# Designing a minibinder against a PadR family regulator

The target was a PadR family transcriptional regulator from Bacillota, possibly a single domain of it: MSYSDSPMTEAMYYILLALMNPNHGYQLMALIDQVSKGRIKMGPGTLYGVLTRLQKDELIVIVNDDGRRKTYAITEDGKAALKTEYKRLKDMIKDGSLLEERQ

The starting binder was a helical protein of 84 residues: NKALLKILKKMIKEAKKLLKEVEGLEGYDEEYEEELEKKFKKVDKKFKKAVKEEDDDEALEELIDEFEDLFEDLFDVIEEKRNQ

Computed backbone of the complex, before any changes:
Amino acid sequence: MSYSDSPMTEAMYYILLALMNPNHGYQLMALIDQVSKGRIKMGPGTLYGVLTRLQKDELIVIVNDDGRRKTYAITEDGKAALKTEYKRLKDMIKDGSLLEERQ
Amino acid sequence: NKALLKILKKMIKEAKKLLKEVEGLEGYDEEYEEELEKKFKKVDKKFKKAVKEEDDDEALEELIDEFEDLFEDLFDVIEEKRNQ
């Protein structure tokens, strides 16, 4: 499966990261706030818009739909996309190492 | 449960915004838009009632589930119209 060359958005990154363990949608807002130590305050619009897109792109799925509450889980393609973006970010940090010397 | 109420208040505000966005898009089905507005008004009314009656967390989570379904419908319409 070929994914777009566009960089992953910050919202996509944190949603996929939070779904490394399956979770209900609305709980992700609090989890992302916690994981990001308050830097990412995701509202329902961004959350559900990105969840819809990620589901259509098959990076996440709904598991165990027992008639009421959706549980989202990352797919293998979603994990691969997340790991690729993580490596990209890590390389960018290495390339910018001169910024640490000036601290 | 103040946390669930806070989430629901944010969902209501966002749902109103999305409904206006759908209305502003060309080619949307007016009958389906009215159906989405009815769905929002029904859930909003349930929320106001739940606040007055101090309903438990399970009732509030059910309202969240209803808003999640509404959000899926709204975002499906928005994405469909943008791709046209």

The site on the target comprised helical residues Y26 and M29, a mostly helical stretch from P44 to K56, and a basic loop bearing R69 and K70. The binder faced it with helices 1 and 3. Every structure and outcome here came from prediction, and none from experiment. Each variant was built on, and compared with, the best design so far, called the incumbent.

## Target P44, Y26 and R69

K10A left predicted affinity essentially unchanged. In binder helix 1, alanine touched target P44 as lysine had, suggesting that the long, charged chain added little. The starting design remained the incumbent.

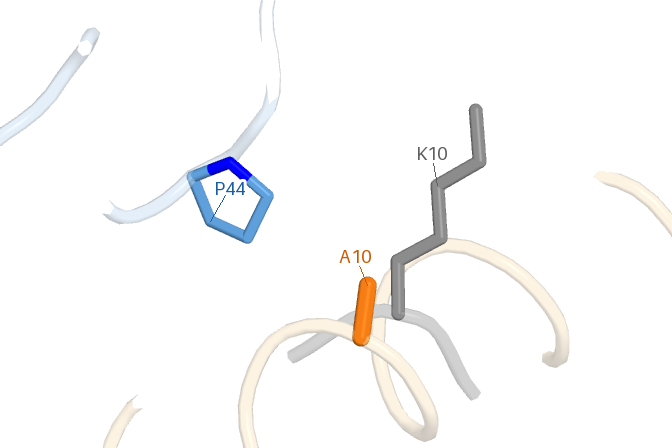
K10A beside target P44, with the old side chain gray, the new one orange and target residues blue. Dashes in these pictures mark polar contacts in a single prediction; some don't hold up in repeat predictions, and the text doesn't count them.

E61G with D69E sent computed binding sharply down. In helix 3, binder E61 had hydrogen-bonded to target Y26, formed a salt bridge with target R69 and packed against both, while binder D69 had paired with target K70. Glycine removes a side chain and tends to destabilize helices, but the variant had no reliable pose, and the two effects could not be separated.

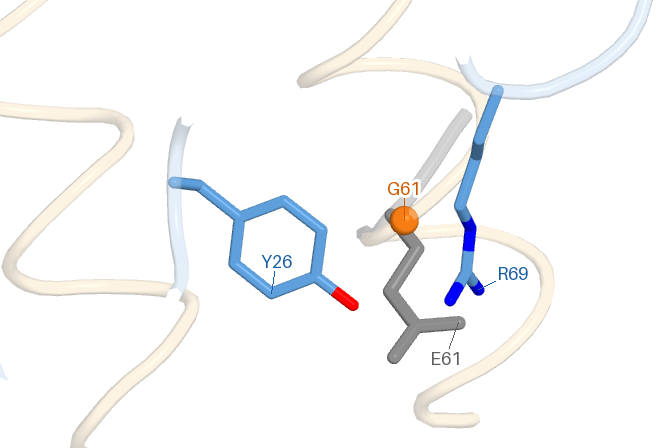
E61G with target Y26 and R69.

E61L raised predicted affinity and became the incumbent. Leucine gave up the hydrogen bond and salt bridge but still lay against target Y26 and R69, and binder E58 took up a salt bridge with that arginine. An aromatic ring and an arginine's hydrocarbon stem plausibly suit a nonpolar neighbor, which costs less to strip of water than glutamate.

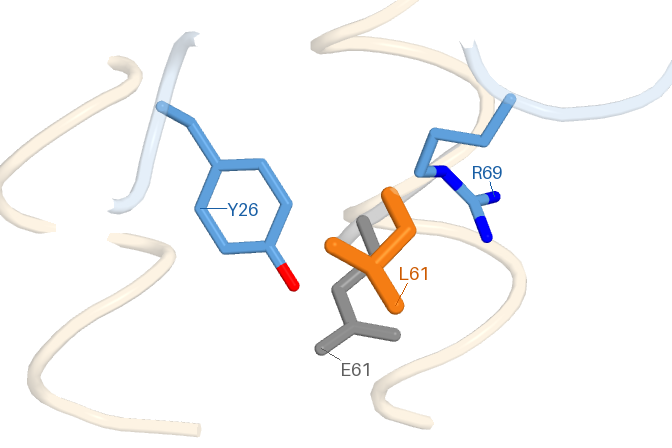
E61L with target Y26 and R69.

For L61W with E72D, the predicted effect was strongly negative. Tryptophan kept leucine's partners, and aspartate kept the salt bridge to target K70. However, binder L4 lost target Y26, and binder D65 lost its salt bridge to target R69. The bulky ring may have displaced its neighbors, though the shorter acid could also have contributed.

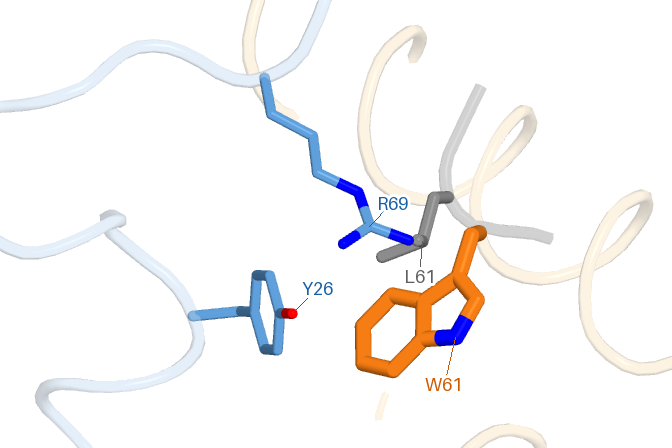
L61W with target Y26 and R69.

## Around target Y48 and G45

Predicted affinity was far lower with K10I, L61E and F75L, and no dependable pose emerged. The variant altered the contact with target P44, undid the favorable leucine, and shrank binder F75, which had covered target G45, Y48, G49 and T52. Glycines leave an exposed patch of helix that a flat ring can cover well, so losing the ring may have mattered.

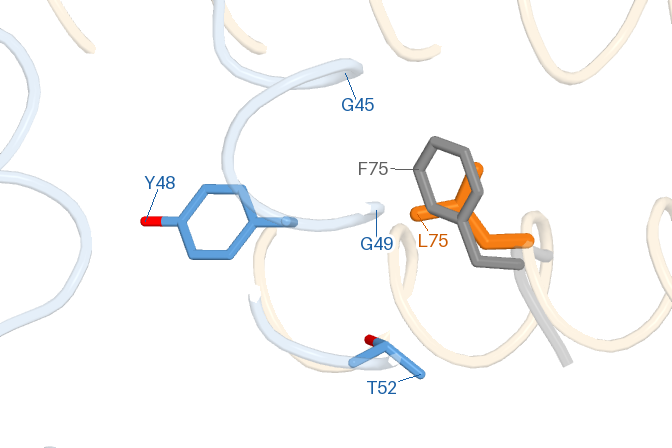
F75L with target G45, Y48, G49 and T52.

L4R, F71I and F75M together also drove computed binding far down. Arginine only grazed target Y26, isoleucine kept little of F71's packing against target P44 and Y48, and methionine missed target T52. Salt bridges to target K70, K56 and R53 disappeared too. The whole face apparently sat less snugly, with no single substitution isolated as the cause.

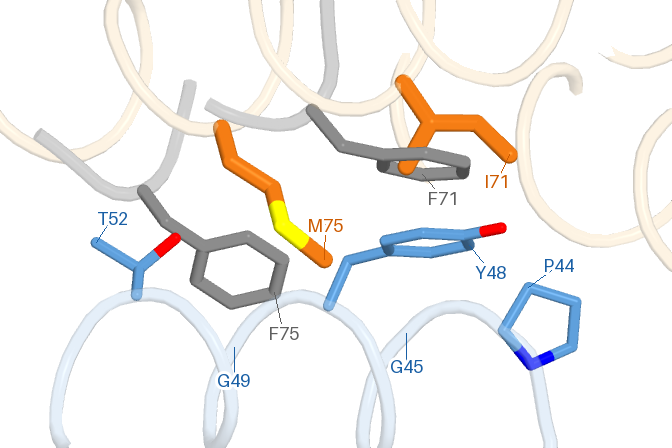
F75M and F71I with target P44, G45, Y48, G49 and T52.

E68R alone had a large negative predicted effect. Binder E68 had packed against and hydrogen-bonded to target Y48. Arginine kept the packing and reached the backbone of target R68, but brought a positive charge close to target K70. Binder D69 lost its salt bridge to that lysine, and binder F75 lost target T52. Repulsion and added length are likely explanations.

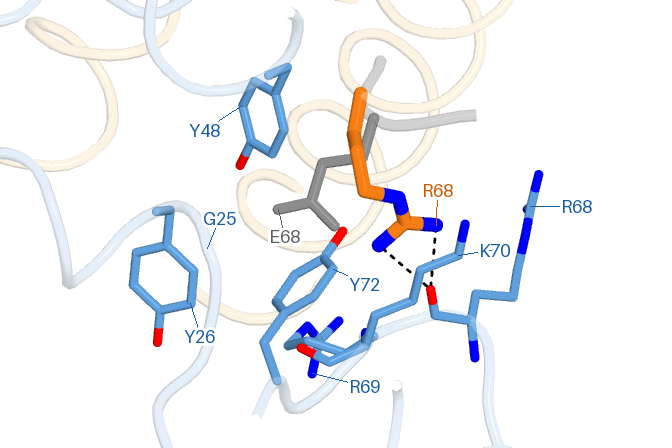
E68R with target Y26, Y48, R68, R69 and K70.

With E14D, L61Y and E72D, predicted affinity fell steeply. Binder D14 added a hydrogen bond to the backbone of target G45, Y61 kept leucine's partners, and binder D72 still paired with target K70. These contacts did not explain the loss. As in the tryptophan variant, an aromatic at 61 came with E72D, leaving their effects entangled.

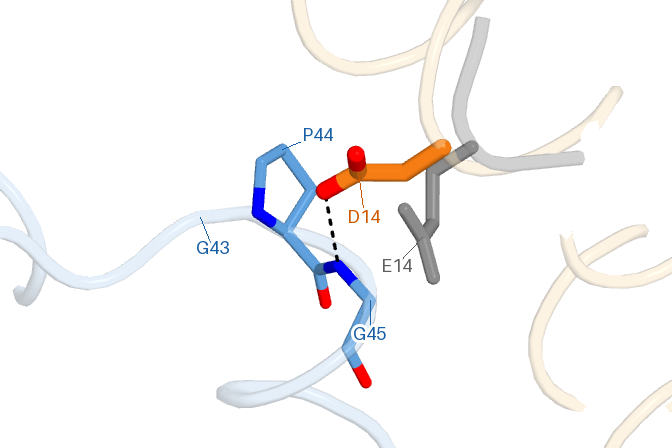
E14D with target G43, P44 and G45.

Computed binding dropped heavily with I64L. Leucine still met target Y26, but binder F71 lost target P44. Because the two side chains are isomers, shape probably mattered: moving the branch point may have changed how helix 3 settled on the target.

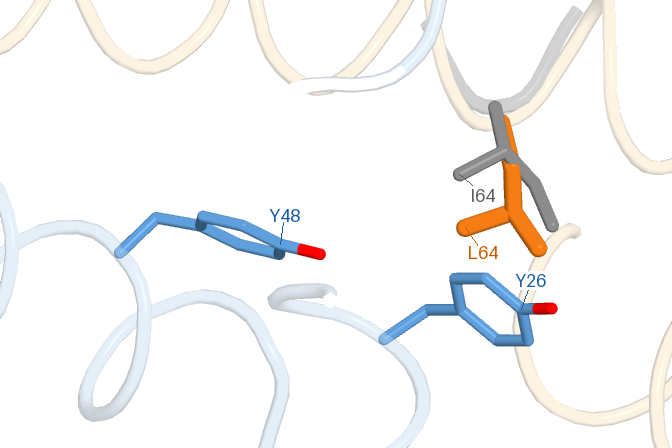
I64L with target Y26 and Y48.

## Helix 3 and the target's basic residues

L61R with D76E lowered predicted affinity. Arginine still packed against target Y26 and R69, but placed like charges together. Binder D76 had formed a salt bridge with target K56, whereas glutamate found no lasting partner. Either change could account for the decline.

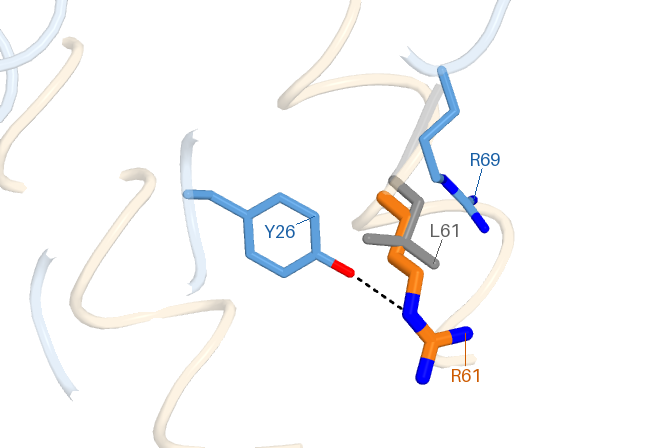
L61R with target Y26 and R69.

The predicted effect of D65E with F71D was severely negative, and the pose became uncertain. The first substitution lengthened an acid that had paired with target R69. The second put a charge where a ring had rested on target P44 and Y48, chemically the more suspect change, although it was not tested alone.

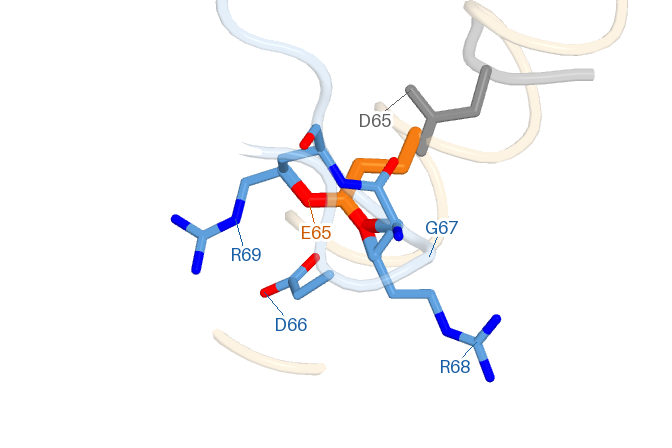
D65E with target D66, G67, R68 and R69.

M11W, E68I and F75Q gave much lower predicted affinity, with no trustworthy placement. All three original residues had touched target Y48. Added bulk at 11, loss of a hydrogen-bonding group at 68 and a polar replacement for the ring at 75 could each have disturbed that region.

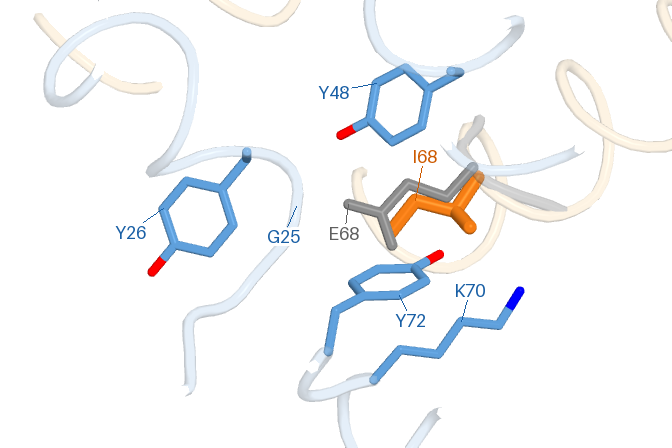
E68I laid onto the incumbent's pose, with target Y26, Y48, K70 and Y72.

Computed binding went down with E68D. Aspartate retained both the packing and the hydrogen bond with target Y48, so the contacts offered no clear reason. The shorter chain may have made them with poorer geometry. Shortening this acid cost less than replacing it with arginine had.

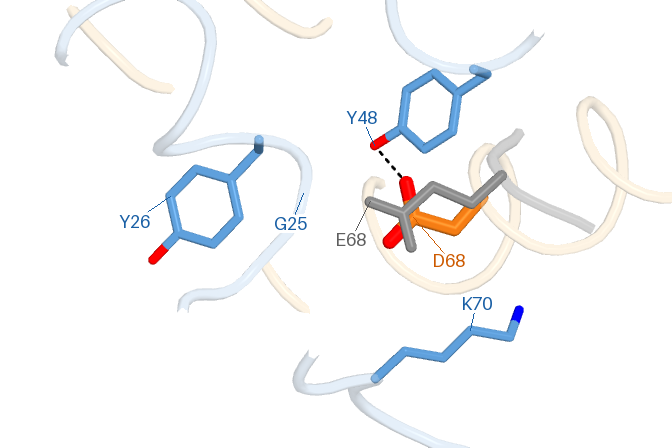
E68D with target G25, Y26, Y48 and K70.

## The G45 backbone and the R69–K70 loop

I12V, E14D and E62D had a positive predicted effect, and this variant became the incumbent. Binder position 12 had no stable target contact before or after. D14 again added a hydrogen bond to the backbone of target G45, and binder D62 formed a salt bridge with target R69, which glutamate had scarcely reached. Both contacts could have helped, but neither was isolated, and E14D had also appeared in a much poorer variant.

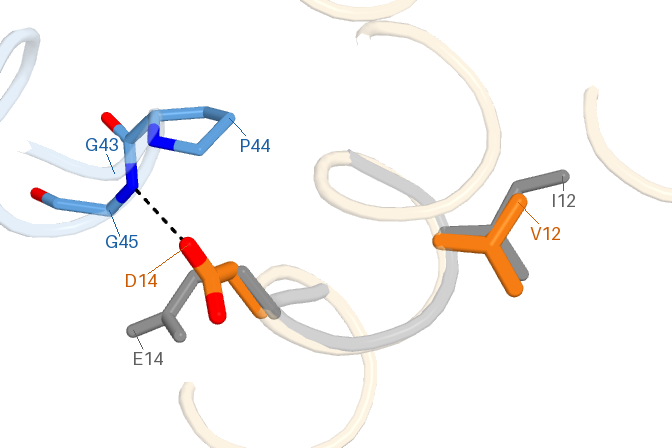
E14D and I12V, with target G43, P44 and G45.

Predicted affinity was higher with D55A and E72L, which were carried forward. Binder position 55, in a loop, made no persistent target contact in either form. L72 stayed against target K70 but gave up glutamate's salt bridge to it and hydrogen bond to target Y72. Binder E68 switched its hydrogen bond from target Y48 to target Y72 and gained contact with K70. Binder F71 reached target G45, while binder E58 lost its salt bridge. Leucine may suit the lysine's hydrocarbon stem, though D55A could have contributed indirectly.

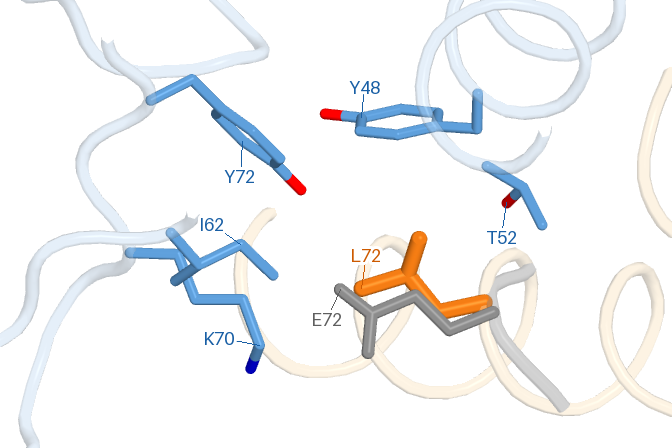
E72L with target Y48, T52, K70 and Y72.

I64K, D65G and R82Q sharply reduced computed binding and left no reliable pose. Removing binder R82 from beside target R53 might have relieved repulsion. Any such benefit was presumably outweighed by putting a charge against target Y26 or by losing the acid paired with target R69.

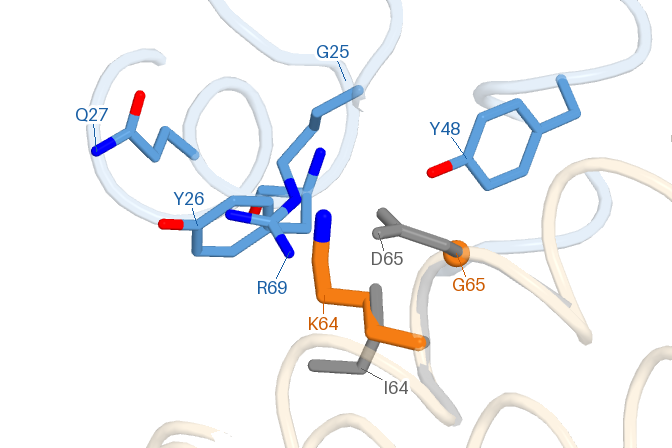
D65G and I64K laid onto the incumbent's pose, with target Y26, Y48 and R69.

Under L61K with E68K, predicted affinity was far lower and the pose unresolved. The replaced residues had lain against target R69 and K70, respectively. Repulsion would fit the earlier arginine results at both positions.

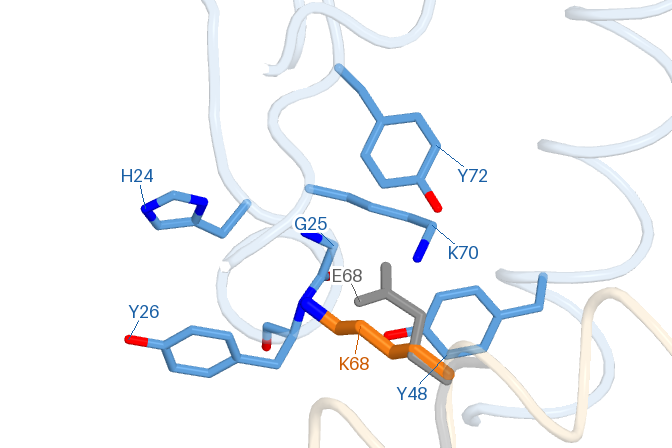
E68K laid onto the incumbent's pose, with target Y26, Y48, K70 and Y72.

## What the target wants

The best design combined I12V, E14D, D55A, E61L, E62D and E72L. It had a confidently modelled interface and far higher predicted affinity than the start.

Its sequence was: NKALLKILKKMVKDAKKLLKEVEGLEGYDEEYEEELEKKFKKVDKKFKKAVKEEADDEALLDLIDEFEDLFLDLFDVIEEKRNQ

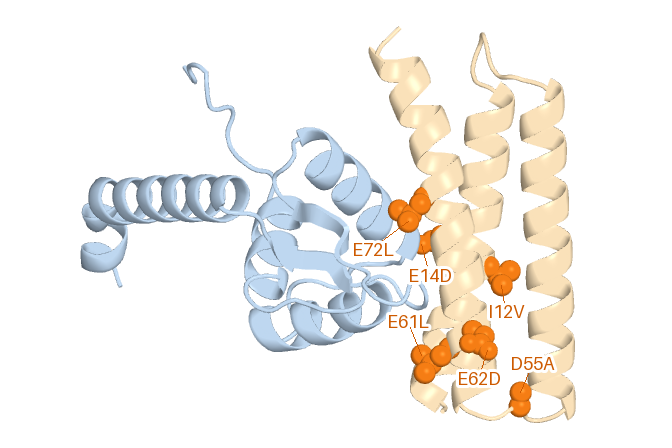
The final complex, with the target pale blue, the binder pale orange and side chains that differ from the start as orange spheres.

The predictions favored a closely fitted nonpolar face. Binder L4, L61 and I64 covered target Y26, while M11, F71 and F75 covered the surface from target P44 to T52. Single substitutions supported leucine over glutamate at 61 and isoleucine over leucine at 64. The case for phenylalanine at 71 and 75 rested on combined changes, and position 10 tolerated alanine.

Around that face, the predictions favored acids: binder D62 and D65 toward target R69, D69 toward target K70, and glutamate specifically at binder 68. Combined changes also supported aspartate at 14, against the target G45 backbone, and leucine at 72. The changes to avoid were positive charge at binder 61 or 68 and, less certainly, large aromatics at 61, aspartate at 72, glycine in helix 3 and polar replacements in the nonpolar face. A salt bridge was not always worth keeping, since two favorable variants each traded one for a leucine.